# Antibody mutations against a Deinococcus DUF4115 domain-containing protein

Target sequence: MTIRFAGQSWVRVTDREGQVLYEGVPPVGSVVKYPPGVSVRAGNAGAVQVRVGGGPEQAMGGAGQVVTRQY

Starting antibody Fv, numbered sequentially along each chain: VH: QVQLVQSGAEVKKPGASVKVSCKASGYNFTIYEINWVRQATGQGLEWMGGMNPHFDYAGYAQKFQGRVTMTTNTAISTAYMELSSLRSEDTAVYYCVRIPFYDGGYSFSAVTDPWGQGTLVTVSS VL: QSVLTQPPSASGTPGQRVTISCSGSSSNIGRDYRSWYQQLPGTAPKLLIYSNNKRPSGVPDRFSGSKSGTSASLAIGGLQSEDEADYYCAAPYYSGGLRTVFGGGTRLTVL

Folding the sequences together gives this model.
């Protein structure tokens, strides 16, 4: 899966075993890949764009919304 | 227990460069940023910049842009700050700090914890 | 760009309650949170309060934080001689991945 940070958001990325892989505020415009099965929590979900496999890029939620999603 | 251990004190002449190291232990180095903060004698804390090892990205305060470079060697969990064209005004204690994230519900809080022990850099003619 | 403003000094006697103010503007999202750091003479700063009013493990409950609008306060109840230190407020600050802006600091004297 691929995450693009279109705007400022804090995020916490956790693997299936509960290990934190990243926690902070990524640079705006950055793109990162994670293995399947991560959980992502975002403080500004509208700014966090996620693409799973060959599928469409989608925001995690609305602007300013705190969202946790399992991918 | 999370620790940041810095390199020892340095004495430099004006125009020289200094490179301060910061070795992290007790956590996975790539998860959190390392920032650098300095403090001249009797003065306040001055943020210099940060290095995000996860994204291999450094951001600098405007005052230091062009004179500072922040890097990491993730294999040895070590962050570096290099300041060039030193002036007497650069005499200060230089701290590395980790930026943990504290979830505040709908908002977030990023704080400096822990701090390294500090590295005194003295710039004198 | 926003500046965090603290009084340069504060004082109290043992047993008193002292407050230290921290004023900022509301121009950035990160300005909604305050943290506080204690710096004893000759030492690195230590985190005292985060997320406006939360204490890390090991910080006595006589230290408390509050925030109303863009103004924050650190309160120290039951003042002790070891509380004589410099106190800094800070807020998150984002500009291409940047992290923290600090107030100018308050020198607390215990009389």
């Amino acid at each position: 899966m691929t995450i693009r940070f279109a705007g400022q958001s804090w995020v916490r990325v956790t693997d299936r075993e509960g290990q934190v892989l990243y926690e902070g505020v990524p640079p705006v415009g950055s793109v990162v890949k994670y293995p399947p099965g991560v959980s992502v929590r975002a403080g500004n979900a509208g700014a966090v764009q996620v693409r799973v496999g060959g599928g469409p890029e989608q925001a995690m939620g609305g602007a300013g919304q705190v969202v946790t999603r399992q991918y | 227990q999370v620790q940041l251990v810095q390199s020892g004190a340095e004495v430099k002449k004006p125009g020289a460069s200094v490179k301060v190291s910061c070795k992290a232990s007790g956590y996975n180095f790539t998860i959190y940023e390392i920032n650098w903060v300095r403090q001249a004698t009797g003065q306040g804390l001055e943020w210099m910049g940060g290095m995000n090892p996860h994204f291999d990205y450094a951001g600098y305060a405007q005052k230091f842009q062009g004179r500072v470079t922040m890097t990491t060697n993730t294999a040895i969990s070590t962050a570096y700050m290099e300041l060039s064209s030193l002036r007497s005004e650069d005499t200060a204690v230089y701290y590395c700090v980790r930026i943990p994230f504290y979830d505040g519900g709908y908002s977030f809080s990023a704080v400096t914890d822990p701090w390294g022990q500090g590295t005194l850099v003295t710039v004198s003619s | 760009q926003s500046v965090l403003t603290q009084p340069p000094s504060a004082s109290g006697t043992p047993g008193q309650r002292v407050t230290i103010s921290c004023s900022g503007s509301s121009s950035n999202i990160g300005r909604d949170y305050r943290s506080w750091y204690q710096q004893l003479p000759g030492t690195a700063p230590k985190l005292l309060i985060y997320s406006n009013n939360k204490r890390p493990s090991g910080v006595p409950d006589r230290f408390s934080g509050s925030k109303s609008g863009t103004s924050a306060s650190l309160a120290i109840g039951g003042l002790q001689s070891e509380d004589e230190a410099d106190y800094y407020c800070a807020a998150p600050y984002y500009s291409g991945g940047l992290r923290t802006v600090f107030g100018g600091g308050t020198r607390l004297t215990v009389l």

All structures and outcomes here were computed by modelling the interface, and none was measured.

## Heavy F to Y at positions 101 and 108

This pair of CDR-H3 mutations was predicted to be beneficial. Heavy F101 had only grazed target W10 and E23, whereas Y101 packed against target W10, G24 and V25. Heavy position 108 remained peripheral, and heavy Y106 lost target V66. Fuller aromatic packing may explain the gain, although neither mutation was tested alone. This variant became the parent sequence, the basis for further mutations and comparisons.

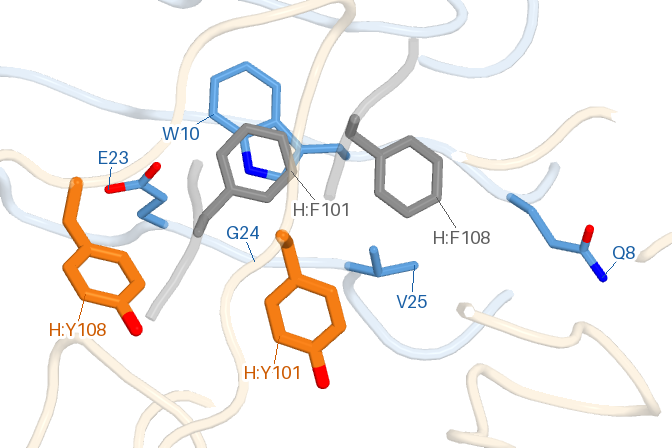
Heavy F to Y at positions 101 and 108, with old side chains gray, new ones orange, and target Q8, W10, E23, G24 and V25 blue. In every panel, a dashed line is a polar contact in that particular model; some don't hold up in repeat predictions, and the text doesn't count them.

## Heavy D to V at position 103

Predicted affinity was lower, and the variant was discarded. Heavy D103 had rested against target W10, but valine gave no reliable binding pose. This CDR-H3 site may prefer a small, charged side chain to a branched hydrophobic one.

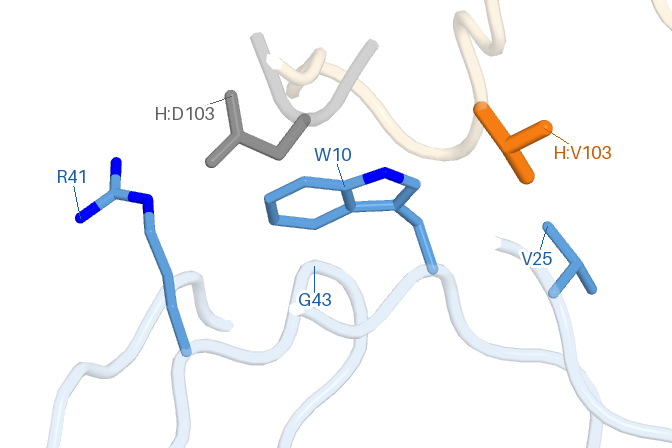
Heavy D to V at position 103, overlaid on the parent pose near target W10 and R41.

## Heavy H to F at position 54 and Y to F at position 101

Predicted binding was greatly reduced, with no dependable pose, so the parent sequence stayed. Heavy H54 in CDR-H2 had packed against target Y22 and Y34 and hydrogen-bonded to Y34, a bond phenylalanine cannot make. The simultaneous loss of the heavy Y101 hydroxyl may also have contributed.

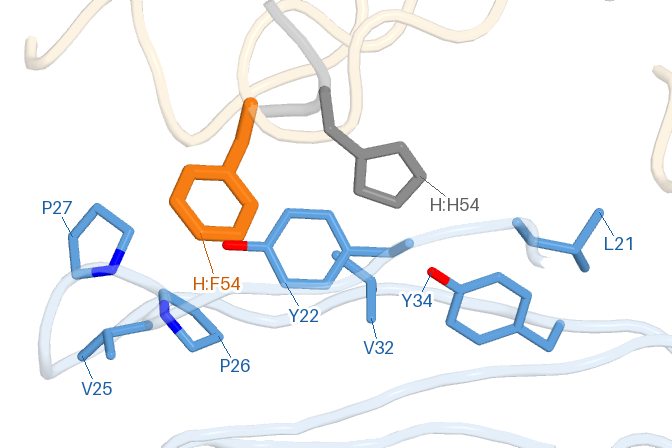
Heavy H to F at position 54, near target Y22 and Y34.

## Heavy H to W at position 54 and Y to A at position 57

These mutations were predicted to be strongly deleterious and were dropped. The pose became uncertain. Tryptophan may have been too bulky to reproduce histidine's bond to target Y34, while alanine removed the ring that had lain against target P27.

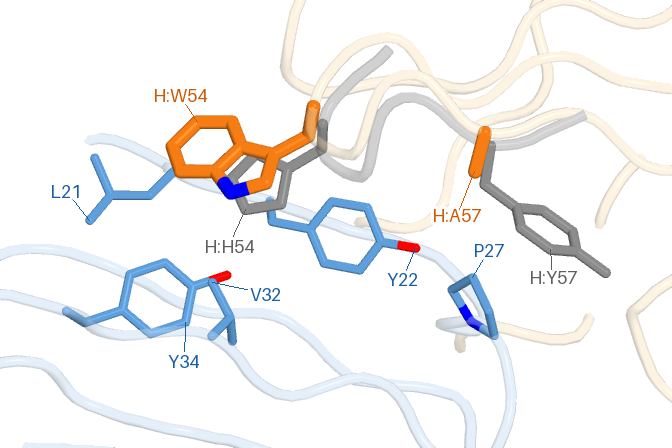
Heavy H to W at position 54 and Y to A at position 57, overlaid on the parent pose near target Y22, P27 and Y34.

## Heavy N to W at position 52

The mutation was predicted to be neutral and was not adopted. Heavy N52 had hydrogen-bonded to target Y22. Tryptophan instead bonded to the target V25 backbone and packed against target P27. Heavy E33 also gained a bond to that backbone, while heavy Y101 lost target W10, so gains and losses apparently cancelled.

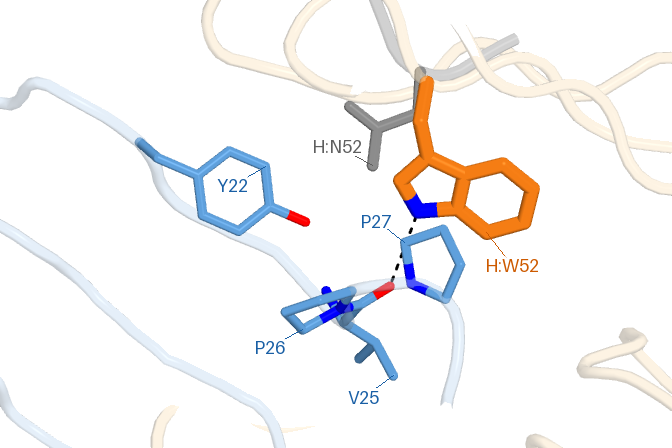
Heavy N to W at position 52, near target Y22, V25 and P27.

## Heavy F to Y at position 55 and Y to N at position 57

Predicted affinity was far lower, no pose was convincing, and the parent sequence stood. Heavy F55 had nestled among target F5, Y22, P26, P27, S30 and V32, a largely nonpolar pocket that may accommodate a hydroxyl poorly. Asparagine also removed the ring covering target P27.

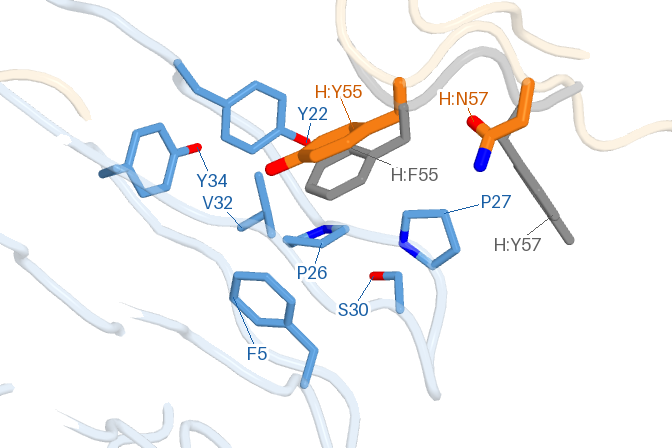
Heavy F to Y at position 55 and Y to N at position 57, overlaid on the parent pose near target F5, Y22, P27 and V32.

## Heavy Y to K at position 101 and D to E at position 103

This variant was set aside because predicted binding was reduced. Both original residues had packed against target W10, but neither replacement held a steady contact. The pose shifted, bringing heavy Y102 onto target W10 and G24 and heavy Y108 onto target Q8. That surface appeared to favor an aromatic partner over these flexible, charged chains.

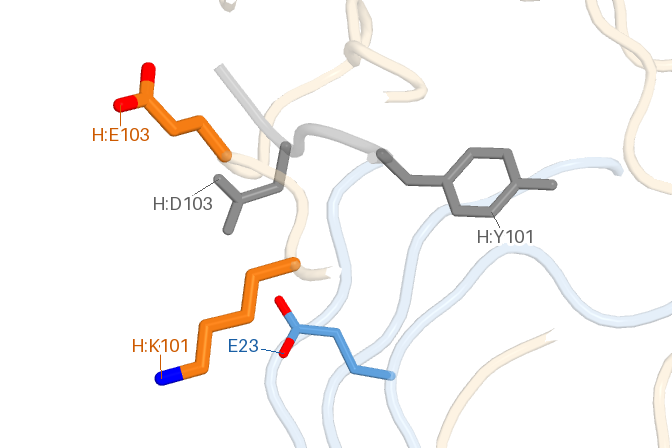
Heavy Y to K at position 101 and D to E at position 103, near target E23, with the parent overlaid on the new pose.

## Heavy F to R at position 55 and light Y to F at position 94

The pair was predicted to be highly deleterious, gave no trustworthy pose, and was rejected. Placing arginine's charge in the nonpolar pocket of heavy F55 was probably costly. Light Y94 in CDR-L3, which had packed against target Q8 and V25, also lost its hydroxyl.

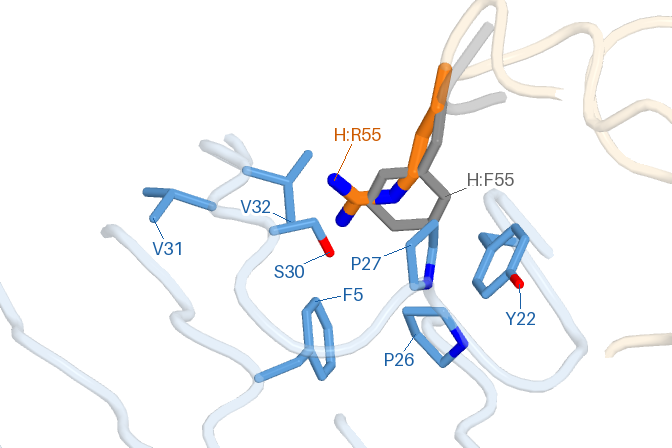
Heavy F to R at position 55, overlaid on the parent pose near target F5, Y22, P26 and V32.

## Heavy D to S at position 103 and light L to I at position 98

Predicted affinity was much lower and the pose unresolved, leaving the parent sequence in place. Serine removed the carboxylate beside target W10, while isoleucine moved the branch point of a side chain that had touched target V25. Either could have been responsible.

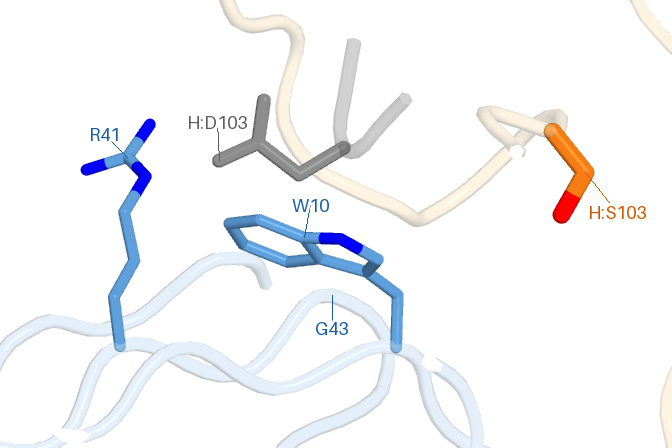
Heavy D to S at position 103, overlaid on the parent pose near target W10 and R41.

## Heavy I to T at position 31 and S to G at position 107

Predicted binding was improved, and this variant became the parent sequence. In CDR-H1, heavy T31 preserved isoleucine's packing against target V20 and Y22 and its backbone bond to target E23. It added contact with target L21 and a hydrogen bond to the target V20 backbone, plausibly because its hydroxyl suited an exposed strand edge.

Heavy S107 had only brushed target R12 and E23, and G107 made no steady contact, but heavy Y101 gained packing against target E23. The two mutations' contributions could not be separated.

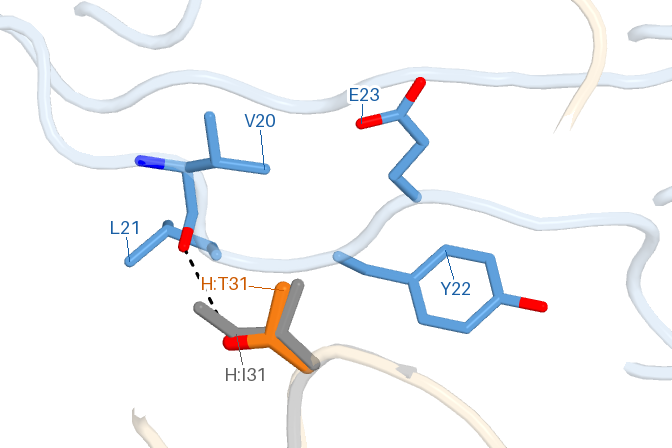
Heavy I to T at position 31, beside target V20, L21, Y22 and E23.

## Heavy P to I at position 53

This CDR-H2 mutation was predicted to be beneficial and joined the parent sequence. Neither residue steadily touched the target, although heavy Y106 regained target V66. Releasing proline's backbone constraint may have helped the loops settle, but the local contacts offered no explanation.

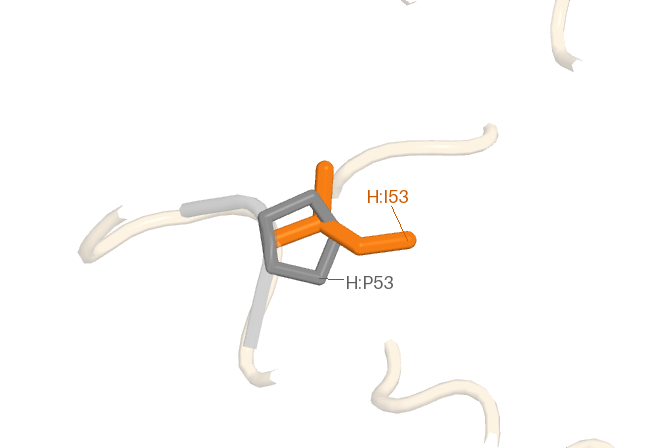
Heavy P to I at position 53, with no target residue close enough to show.

## Heavy N to V at position 52 and light P to R at position 92

Predicted affinity was lower, so neither mutation was kept. Heavy V52 packed against target Y22 and P27 but could not make asparagine's hydrogen bond to Y22. Since tryptophan had been tolerated without that bond, its loss was probably only part of the cause. Light position 92 had no steady contact before or after, yet heavy Y101 lost target E23 and G24, and light Y94 gained target V28.

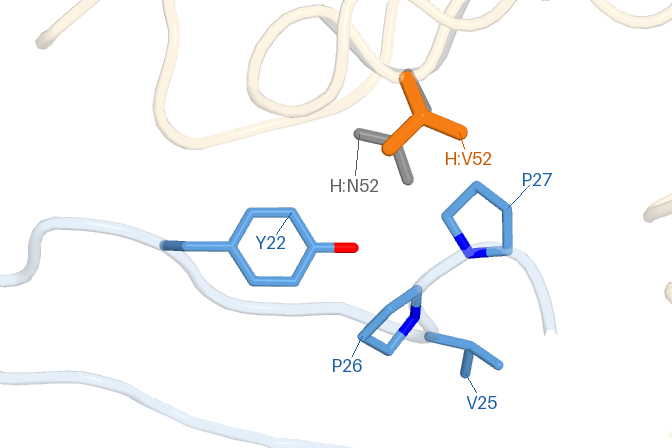
Heavy N to V at position 52, near target Y22 and P27.

## Heavy T to L at position 31 and G to I at position 107

With predicted binding sharply reduced and no credible pose, this variant was abandoned. Leucine lacked the hydroxyl for bonding to the target V20 backbone, and isoleucine may have crowded CDR-H3 where glycine had just skimmed target W10.

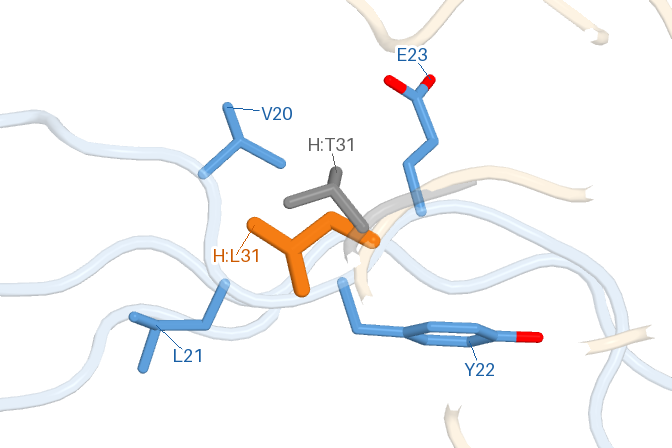
Heavy T to L at position 31, overlaid on the parent pose near target V20 and Y22.

## Heavy N to T at position 28 and I to L at position 99

These mutations were predicted to be very deleterious and were not retained. No reliable pose emerged. Heavy N28 had scarcely reached target V20 and heavy I99 had no steady contact, so direct interactions did not explain the loss.

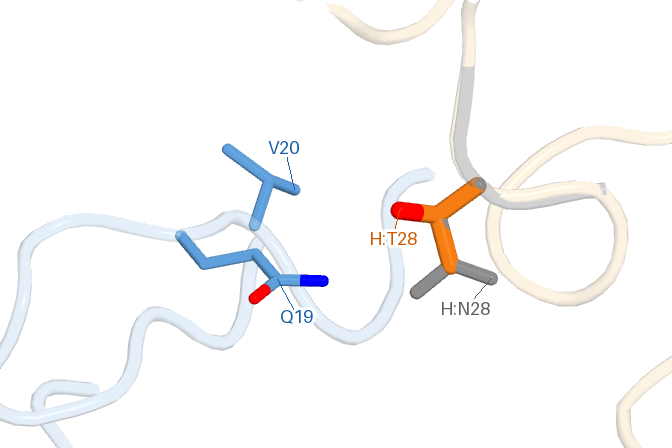
Heavy N to T at position 28, overlaid on the parent pose near target Q19 and V20.

## Heavy F to L at position 29 and I to L at position 99

Predicted binding was reduced, and the parent sequence remained. Neither position steadily contacted the target before or after. However, heavy T31 lost its bond to target V20 and its packing against target Y22, and heavy Y32 lost its bond to target E23. A new bond from heavy E33 to the target V25 backbone apparently did not compensate. The original residues may have supported the shape of CDR-H1.

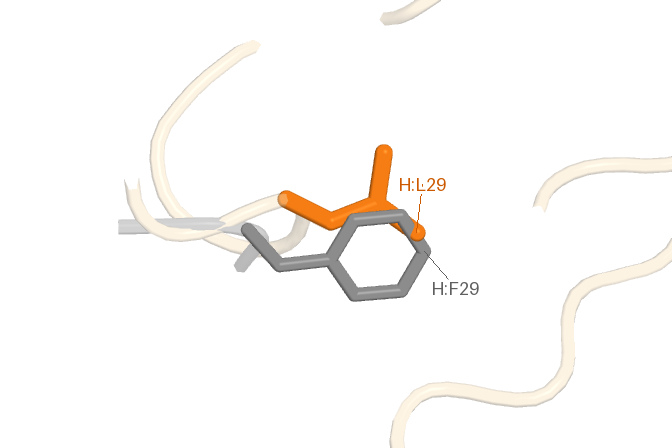
Heavy F to L at position 29, with no target residue within drawing range.

## Heavy G to S at position 107 and light Y to F at position 94

Predicted affinity was far lower, and the variant was discarded. Light F94 still packed against target Q8 and V25, and heavy S107 merely brushed target R12 and E23. These contacts left the loss unexplained, though glycine's flexibility or tyrosine's hydroxyl may have mattered.

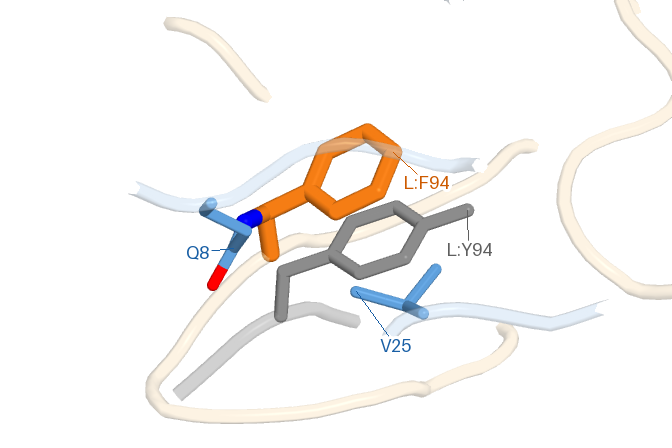
Light Y to F at position 94, beside target Q8 and V25.

## Heavy N to T at position 28 and light Y to R at position 94

This pair was predicted to be strongly deleterious and was not carried forward. Light R94 only grazed target Q8 and lost target V25, suggesting that arginine replaced the flat ring poorly. Heavy T28 brushed target Q19 instead of V20. Heavy Y106 moved from target V66 to G64, and heavy Y108 reached target V25.

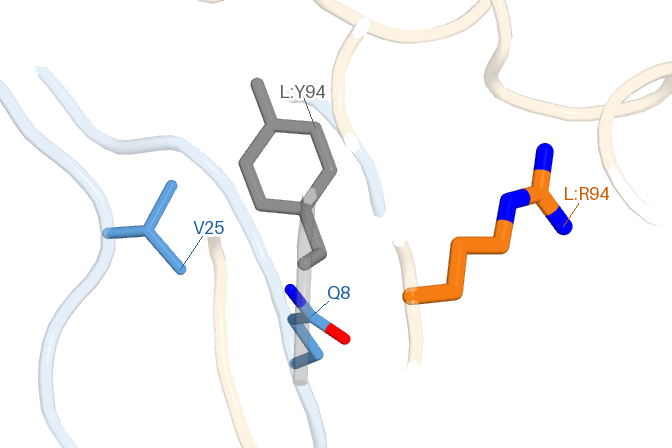
Light Y to R at position 94, near target Q8 and V25.

## What the predictions favor

The best design carried five heavy-chain mutations: I to T at position 31, P to I at 53, F to Y at 101 and 108, and S to G at 107. Its predicted binding was greatly improved over the start, with a confidently modelled interface.

Final sequence: VH: QVQLVQSGAEVKKPGASVKVSCKASGYNFTTYEINWVRQATGQGLEWMGGMNIHFDYAGYAQKFQGRVTMTTNTAISTAYMELSSLRSEDTAVYYCVRIPYYDGGYGYSAVTDPWGQGTLVTVSS VL: QSVLTQPPSASGTPGQRVTISCSGSSSNIGRDYRSWYQQLPGTAPKLLIYSNNKRPSGVPDRFSGSKSGTSASLAIGGLQSEDEADYYCAAPYYSGGLRTVFGGGTRLTVL

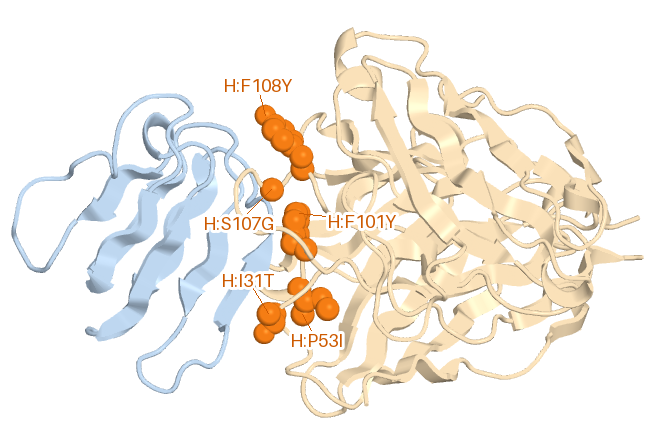
The final complex, with the target pale blue, the antibody pale orange and mutated side chains as orange spheres.

The predictions favored aromatic packing: heavy F55 in the nonpolar pocket around target F5, Y22 and V32, heavy Y57 on target P27, heavy Y101 on target W10, E23 and G24, and light Y94 on target Q8 and V25. Hydrogen bonding complemented it, from heavy T31 to the target V20 backbone, heavy Y32 to target E23, heavy H54 to target Y34, and heavy N52 to target Y22, although position 52 also tolerated tryptophan.

Away from the main contacts, the models preferred isoleucine at heavy 53, aspartate at heavy 103 and, less certainly, glycine at heavy 107. They disfavored variants that put polar groups into the heavy F55 pocket, replaced heavy H54, removed contacting tyrosines, or altered heavy N28, F29 or I99. Because those mutations came in pairs, each individual caution remained an inference.